# An antibody Fv against phytochrome C

The starting design is an antibody Fv modelled on the C-terminal region of Arabidopsis phytochrome C (UniProt P14714).

Target sequence: YLRHEVKDPEKAISFLQDLLHSSGLSEDQKRLLRTSVLCREQLAKVISDSDIEGIEEGYVELDCSEFGLQESLEAVVKQVMELSIERKVQISCDYPQEVSSMRLYGDNLRLQQILSETLLSSIRFTPALRGLCVSFKVIARIEAIGKRMKRVELEFRIIHPAPGLPEDLVREMFQPLRKGTSREGLGLHITQKLVKLMERGTLRYLRESEMSAFVILTEFPLI

Starting design: VH: QVQLVQSGAEVKKPGASVKVSCKASGYTFNIYGIHWVRQAPGQGLEWMGWISPWSGNTNYAQKVQGRVTMTADTSTSTAYMDLRSLRSDDTAVYYCARDDYYRGMDVWGQGTTVTVSS VL: DIVMTQTPLSLSVTPGQPASISCKSSQSLLVLMGNTYLYWYLQKPGQPPQLLIYEVSNRFSGVPDRFSGSGSGTDFTLKISRVEAEDVGIYYCMQGTHWPYTFGQGTKVEIK

Predicted complex (target, then binder):
Amino acid sequence: YLRHEVKDPEKAISFLQDLLHSSGLSEDQKRLLRTSVLCREQLAKVISDSDIEGIEEGYVELDCSEFGLQESLEAVVKQVMELSIERKVQISCDYPQEVSSMRLYGDNLRLQQILSETLLSSIRFTPALRGLCVSFKVIARIEAIGKRMKRVELEFRIIHPAPGLPEDLVREMFQPLRKGTSREGLGLHITQKLVKLMERGTLRYLRESEMSAFVILTEFPLI
Amino acid sequence: QVQLVQSGAEVKKPGASVKVSCKASGYTFNIYGIHWVRQAPGQGLEWMGWISPWSGNTNYAQKVQGRVTMTADTSTSTAYMDLRSLRSDDTAVYYCARDDYYRGMDVWGQGTTVTVSS
Amino acid sequence: DIVMTQTPLSLSVTPGQPASISCKSSQSLLVLMGNTYLYWYLQKPGQPPQLLIYEVSNRFSGVPDRFSGSGSGTDFTLKISRVEAEDVGIYYCMQGTHWPYTFGQGTKVEIK
Repeated sequence: YLRHEVKDPEKAISFLQDLLHSSGLSEDQKRLLRTSVLCREQLAKVISDSDIEGIEEGYVELDCSEFGLQESLEAVVKQVMELSIERKVQISCDYPQEVSSMRLYGDNLRLQQILSETLLSSIRFTPALRGLCVSFKVIARIEAIGKRMKRVELEFRIIHPAPGLPEDLVREMFQPLRKGTSREGLGLHITQKLVKLMERGTLRYLRESEMSAFVILTEFPLI
Repeated sequence: QVQLVQSGAEVKKPGASVKVSCKASGYTFNIYGIHWVRQAPGQGLEWMGWISPWSGNTNYAQKVQGRVTMTADTSTSTAYMDLRSLRSDDTAVYYCARDDYYRGMDVWGQGTTVTVSS
Repeated sequence: DIVMTQTPLSLSVTPGQPASISCKSSQSLLVLMGNTYLYWYLQKPGQPPQLLIYEVSNRFSGVPDRFSGSGSGTDFTLKISRVEAEDVGIYYCMQGTHWPYTFGQGTKVEIK
């Protein structure tokens, strides 16, 4: 049902994006449009690559390969850059030095999808005021399992100014899908399910007096 | 200061309706959900329902389904609970409370006493 | 509806002594994809309820560290390590994992 409904709007959005490209846009507007196209393509992949029923029931298999963590994090930031510029929200990145040399075995595309969705939501629900910042922090803890295998526990914190996401949107992220779930809620719900498919994957949304945050835990073999 | 201030006490006859208001201040109203909880004299707490001011979505306890309507007016930062076809066992103190989802009901109104008697 | 059962329903405690309140749910509050939304509230005489503990074991802002929550699945416990006069009131557990939200019957805590 949802798959059918999304396909028709996707075609309409693609058509409008094509019209905008032909309209003589400035270079800044062209960058924003490219980012919008990338976001749309990410959403289409989530819907077309993952049966929503299959994700809900846990049938989706991760597509694991070797990847560089630094490259993945940079790709995520690039994917959200145009919305960050449009909404005048700065992105502050805080990675440990070890990230530059980490090579992991896991599903890079789904990791990027998880991080991009949470970053986009954080930017979208940050007030459009000058000087506001979304913080993207990575905490890494390396674990040795026996003598031959190392694993890394990654904690991703995506922190944005209070008040953060509406309570109903946070509820839609964590509750079973039902009739009337918003598009934003569906995207976050799929993200939560994908995190749970990851090894030791957890997703929390924290709300504090000055800020709110997504906290994502996952674990990867370190190569 | 985060506050929820409710309307004053009401005395009603069976079959009438009551509308209790809950005015929020000191926070962004549409971000938090609003729950309604009642407490009959000498009894425990009973959840009645929830509304999201952001989306307008509601969920009602089965016992009051069909008799209750919860609404929110974001322009005045006020939530309302309208309970119809009142019975004597609807006599209670009615509370509103805000909810951020994971901390639950962290700020409560002062309560509104509704008395239903013939 | 999930039934929340508290024991005891009434508790008289000598000041400075510990107290423990049990809360059992009629079905597991463990969810495969989420957290256990189990809460404890205190209603002092003549006041609305106030949040003490959220998500089983997290103390709400301003709650003294003599209060602690624990448990999983169907069995949950609130402990007060040293009961003080200001702790008098009715304690409720509540589950917010499934609609409808449901409260326990309450446990009245008094000072001897």

All structures and changes in binding here are predicted, not measured. Numbering runs sequentially along each chain. Binder residues are marked heavy or light, and unmarked residues belong to the target.

The Fv sits over the helix from Glu167 to Phe174. Heavy CDR-H1 covers the preceding loop, from Pro163 to Pro166, and CDR-H2 surrounds Asp168. CDR-H3 and light CDR-L3 converge on Arg171, while heavy Arg103 reaches across to Arg207 and Glu208. Each variant is compared with its parent, the best design so far.

## Along the Glu167–Phe174 helix

Heavy S52A removes the hydroxyl from a CDR-H2 serine that rests against Asp168. Our model suggests that the swap greatly hinders recognition of the target. No reliable pose emerges, so contacts cannot explain the loss, though the hydroxyl may suit the acidic surroundings.

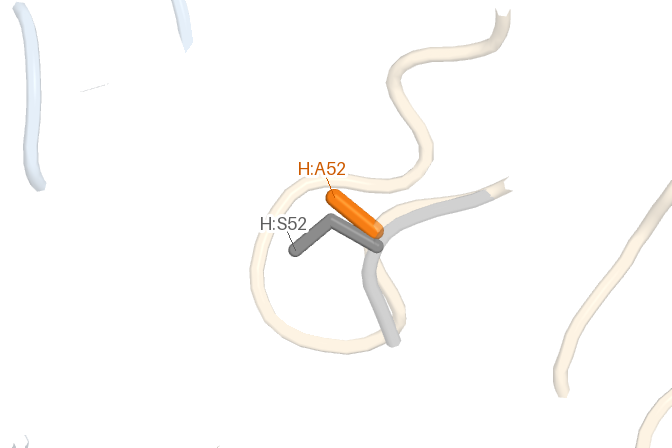
Heavy S52A with the parent overlaid on the new pose, old side chain gray and new orange; target residues, blue in other close-ups, are too distant to draw. Only one of the repeated predictions is pictured each time, with dashes for its possible hydrogen bonds; the description keeps to bonds found in a majority of the models.

Light T97N puts an amide in place of a CDR-L3 threonine that only grazes Gln175. The call for this swap is that predicted binding is sharply down. The Fv cannot be placed with confidence. With so little direct contact, the threonine may matter for the shape of its loop.

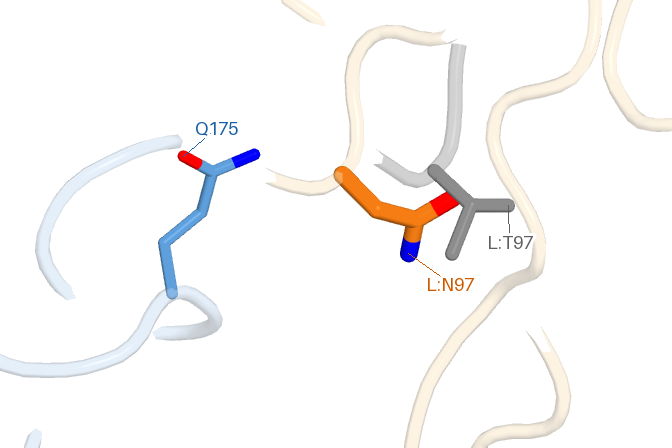
Light T97N beside Gln175.

Heavy N57K replaces a CDR-H2 asparagine, hydrogen-bonded to Asp168, with a longer, positive side chain. In this variant, modelled binding is about as strong as in the parent. The lysine trades Asp168 for a salt bridge to Glu172 and a hydrogen bond to the Gly180 backbone. Heavy Trp54 gains contact with Asp168, and heavy Tyr102 with Phe174 and Arg204. Gains and losses may cancel, and the swap is not kept.

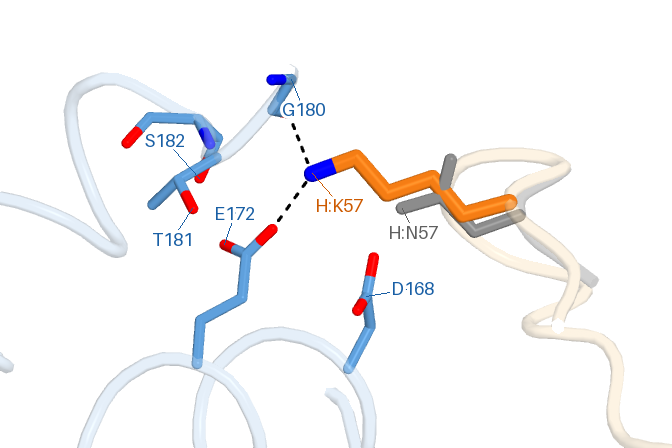
Heavy N57K with Asp168, Glu172 and Gly180.

Heavy D99S neutralizes a CDR-H3 aspartate that forms a salt bridge with Arg171 but also lies near the negative Glu167. If this swap is introduced, binding is expected to improve. The serine hydrogen-bonds to Glu167, and relief of the repulsion probably outweighs the lost bridge. Heavy Asp100 now pairs with Arg207, and heavy Tyr102 meets Arg204 and bonds to the Tyr205 backbone, although heavy Trp50 stops packing against Glu167. This variant becomes the parent.

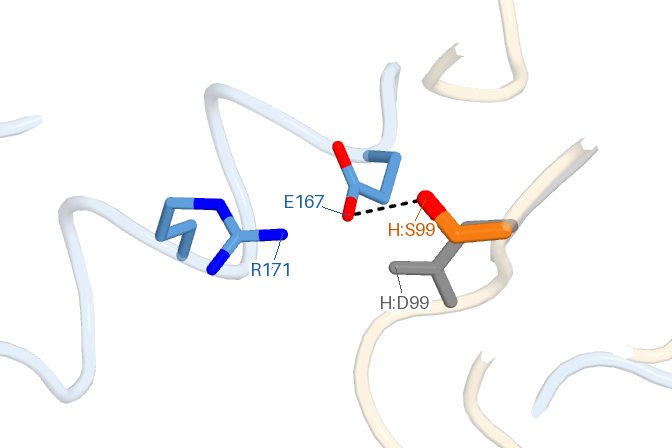
Heavy D99S with Glu167 and Arg171.

## The Pro163–Pro166 loop and its surroundings

Heavy G33A adds a methyl group to a CDR-H1 glycine in faint contact with Glu167. The takeaway is that predicted binding deteriorates badly. There is no trustworthy pose to inspect, but the site may lack room for a side chain or need glycine's backbone freedom.

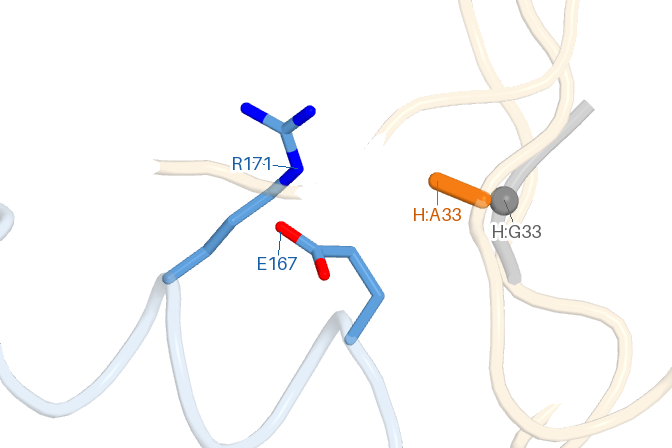
Heavy G33A with Glu167 and Arg171.

Heavy W54M exchanges the CDR-H2 ring lying on Pro166 and Leu169 for a flexible chain. Our model suggests that this strongly impairs recognition. Methionine keeps Pro166 but loses Leu169. Other contacts shift too: heavy Ile31 trades Leu165 for Arg207, and packing around Asp168 thins, despite new hydrogen bonds to Asp168 and Arg171. This hydrophobic patch probably prefers a broad aromatic face.

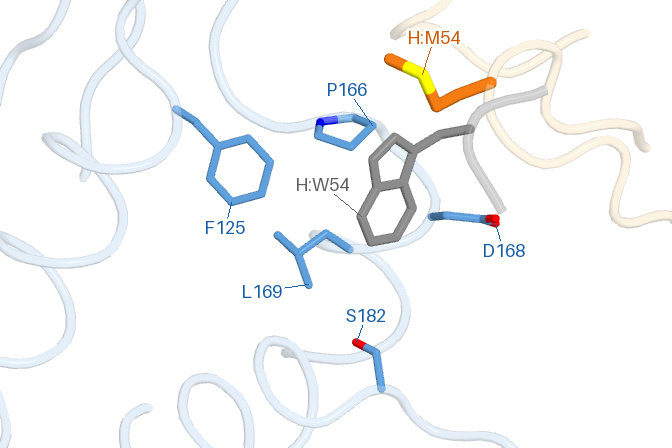
Heavy W54M with Phe125, Pro166, Asp168 and Leu169.

Heavy S52H, W54F and N59A change CDR-H2 together. In the parent, the serine touches Asp168, the tryptophan covers Pro166 and Leu169, and the asparagine just reaches Arg178. Here the call is that computed binding is far down, with no dependable pose. Histidine may crowd Asp168, but the swaps cannot be judged separately.

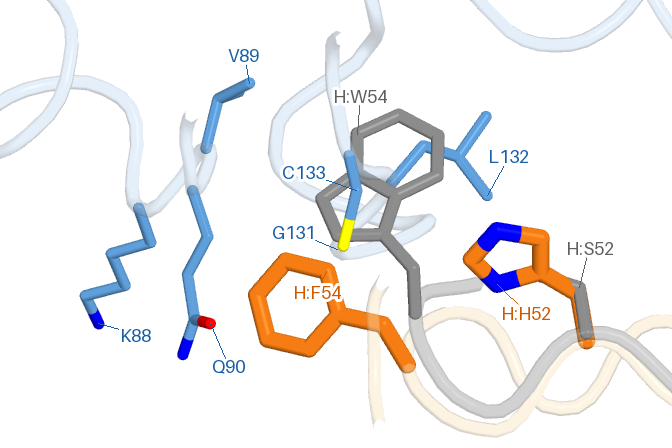
Heavy W54F and S52H, with the parent overlaid on the new pose, near Lys88 to Gln90 and Gly131 to Cys133.

The next variant combines heavy I31F, heavy D100Y and light E55Y. The isoleucine lies against Pro163, Leu165 and Pro166 and shares a backbone hydrogen bond with Glu167. The two acids form salt bridges with Arg207 and Arg204, respectively. In this variant, predicted binding is much weaker than in the parent, and the Fv's placement is uncertain. Removing both arginine partners is a plausible cause, as is added bulk in CDR-H1.

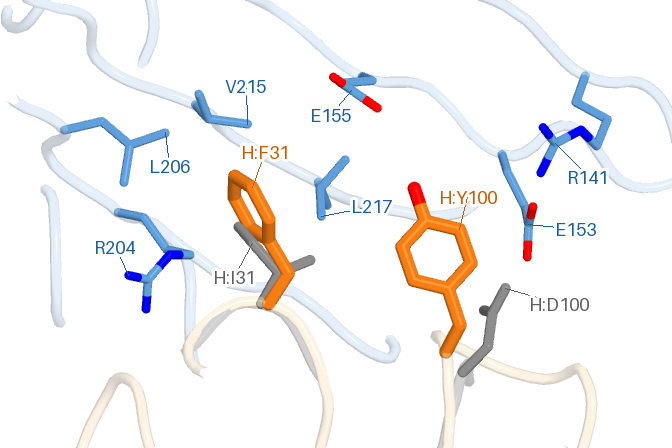
Heavy I31F and D100Y, with the parent overlaid on the new pose, near Arg141, Glu153, Glu155 and Arg204.

Heavy N30T, I31V and W54Y all border the proline loop. The asparagine brushes Pro166, the isoleucine spans Pro163, Leu165 and Pro166, and the tryptophan covers Pro166 and Leu169. If these swaps are introduced, binding is predicted to improve. Threonine still only brushes Pro166, while valine keeps just Pro163 and the backbone bond to Glu167. Tyrosine holds Pro166 and Leu169 and adds Phe125. That wider coverage may help, but the credit belongs to the set, which is carried forward.

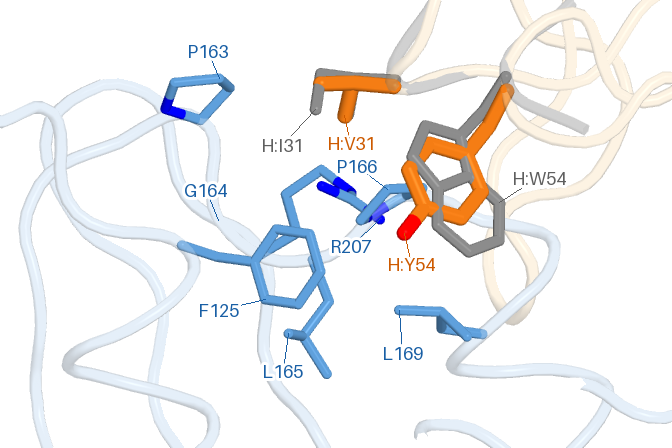
Heavy I31V and W54Y with Phe125, Pro163, Pro166 and Leu169.

Heavy V31I comes paired with light Y101H. The valine touches Pro163 and bonds to the Glu167 backbone, and the CDR-L3 tyrosine hydrogen-bonds to Arg171. The takeaway for the pair is that modelled binding deteriorates severely. Isoleucine adds Leu165, Pro166 and Arg207, and histidine still bonds to Arg171, as heavy His35 now does. However, heavy Ser99 and heavy Asn57 lose their bonds to Glu167 and Asp168, and heavy Tyr54 shifts from Leu169 to Asp168. The added contacts apparently fail to offset this disturbance, which either swap could cause.

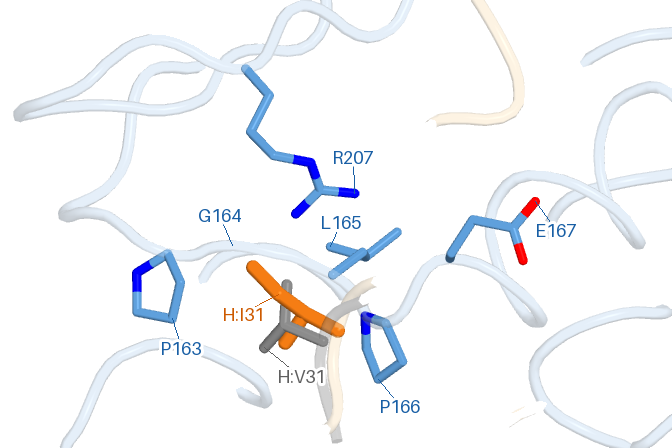
Heavy V31I with Pro163 to Glu167 and Arg207.

## Phe174 and the edges of the interface

Light M33E puts an acid in place of a CDR-L1 methionine that skims Phe174, Gln192 and Lys193. Our model suggests that the swap enhances recognition. The glutamate settles against Phe174, and light Asn35 gains a hydrogen bond to Arg204. Negative charge may suit an edge bearing Lys193 and Lys196, although no salt bridge appears. This variant is the new parent.

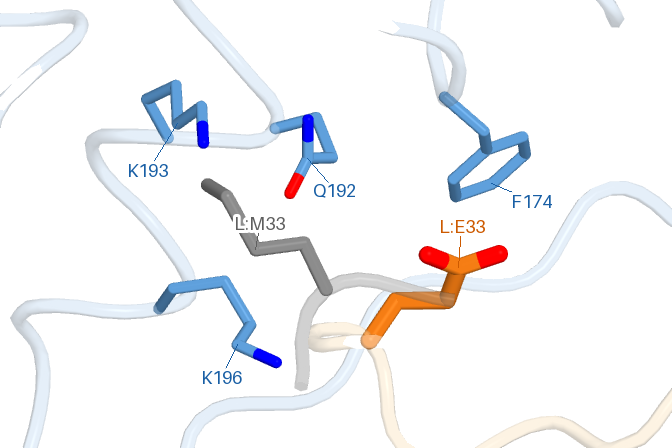
Light M33E with Phe174, Gln192, Lys193 and Lys196.

Heavy V31K, heavy S99Y and light E33M replace the valine on Pro163, the serine bonded to Glu167 and the glutamate on Phe174. The call for the three is that predicted binding is steeply down. No credible pose is available. Tyrosine may be too large beside Glu167, and methionine reverses a favorable swap, but the individual effects are unresolved.

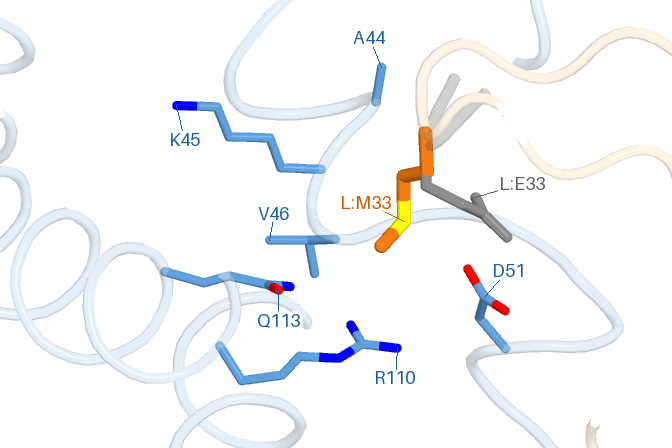
Light E33M, with the parent overlaid on the new pose, near Lys45, Asp51, Arg110 and Gln113.

Heavy T28M lengthens a CDR-H1 side chain that leans on Pro163. In this variant, computed binding is about as strong as in the parent. Methionine makes the same contact, while light Asn35 loses its bond to Arg204. The extra length seems to add nothing, and threonine stays.

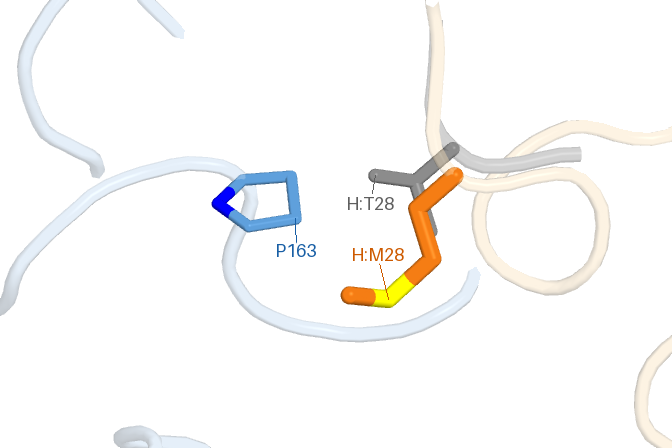
Heavy T28M beside Pro163.

Heavy Y54F and heavy Y101V alter two tyrosines. The first covers Phe125, Pro166 and Leu169. The second, in CDR-H3, lies along Val170, Arg171 and Phe174 and hydrogen-bonds to Gln175. If both are swapped, binding is expected to weaken greatly. Phenylalanine loses Leu169, and valine gains Glu167 but no longer reaches Phe174 or Gln175. Heavy Tyr102 also stops packing against Arg204 and Tyr205, and the bonds around Asp168 rearrange. Losing the CDR-H3 ring is a likely cost, though neither swap is tested alone.

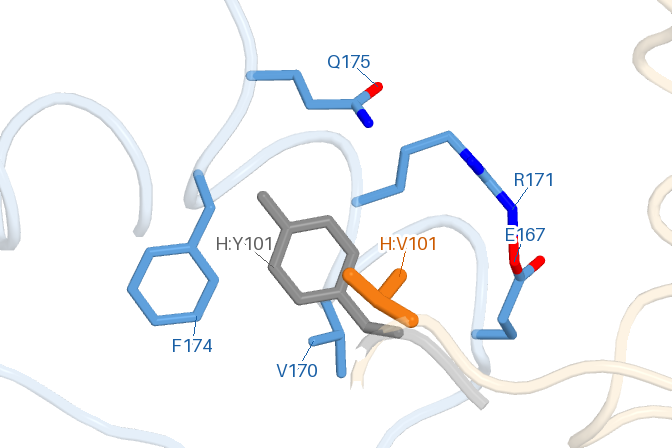
Heavy Y101V with Glu167, Val170, Arg171, Phe174 and Gln175.

## The whole interface

The best design carries heavy N30T, I31V, W54Y and D99S with light M33E. Its predicted binding is far better than that of the start, and its interface is modelled with confidence.

Final design: VH: QVQLVQSGAEVKKPGASVKVSCKASGYTFTVYGIHWVRQAPGQGLEWMGWISPYSGNTNYAQKVQGRVTMTADTSTSTAYMDLRSLRSDDTAVYYCARSDYYRGMDVWGQGTTVTVSS VL: DIVMTQTPLSLSVTPGQPASISCKSSQSLLVLEGNTYLYWYLQKPGQPPQLLIYEVSNRFSGVPDRFSGSGSGTDFTLKISRVEAEDVGIYYCMQGTHWPYTFGQGTKVEIK

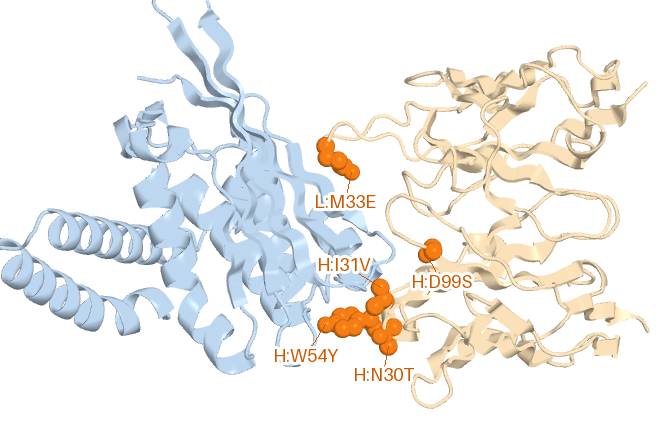
The final complex, target pale blue and binder pale orange, with side chains that differ from the start as orange spheres.

At the helix, the predictions favor small, uncharged residues facing Glu167 and Asp168: heavy Gly33, Ser52 and Ser99. Aromatic rings surround them. Heavy Tyr54 covers Phe125, Pro166 and Leu169, heavy Tyr101 lies along the helix, and heavy Trp50, light Trp99 and light Tyr101 meet Arg171. A modest hydrophobic side chain, heavy Val31, suffices on Pro163.

Farther out, the favored design matches charges: heavy Asp100 with Arg207, light Glu55 with Arg204, and heavy Arg103 with Glu208. Glutamate is preferred to methionine at light 33, while heavy 28 and 57 tolerate the swaps tried.

The predictions argue against an acid beside Glu167, alanine at heavy 33 or 52, methionine at heavy 54 and asparagine at light 97. On the weaker evidence of combined swaps, they also discourage bulky residues at heavy 31, 52 or 99, shrinking either chain's Tyr101, and removing the acids that face Arg204 and Arg207.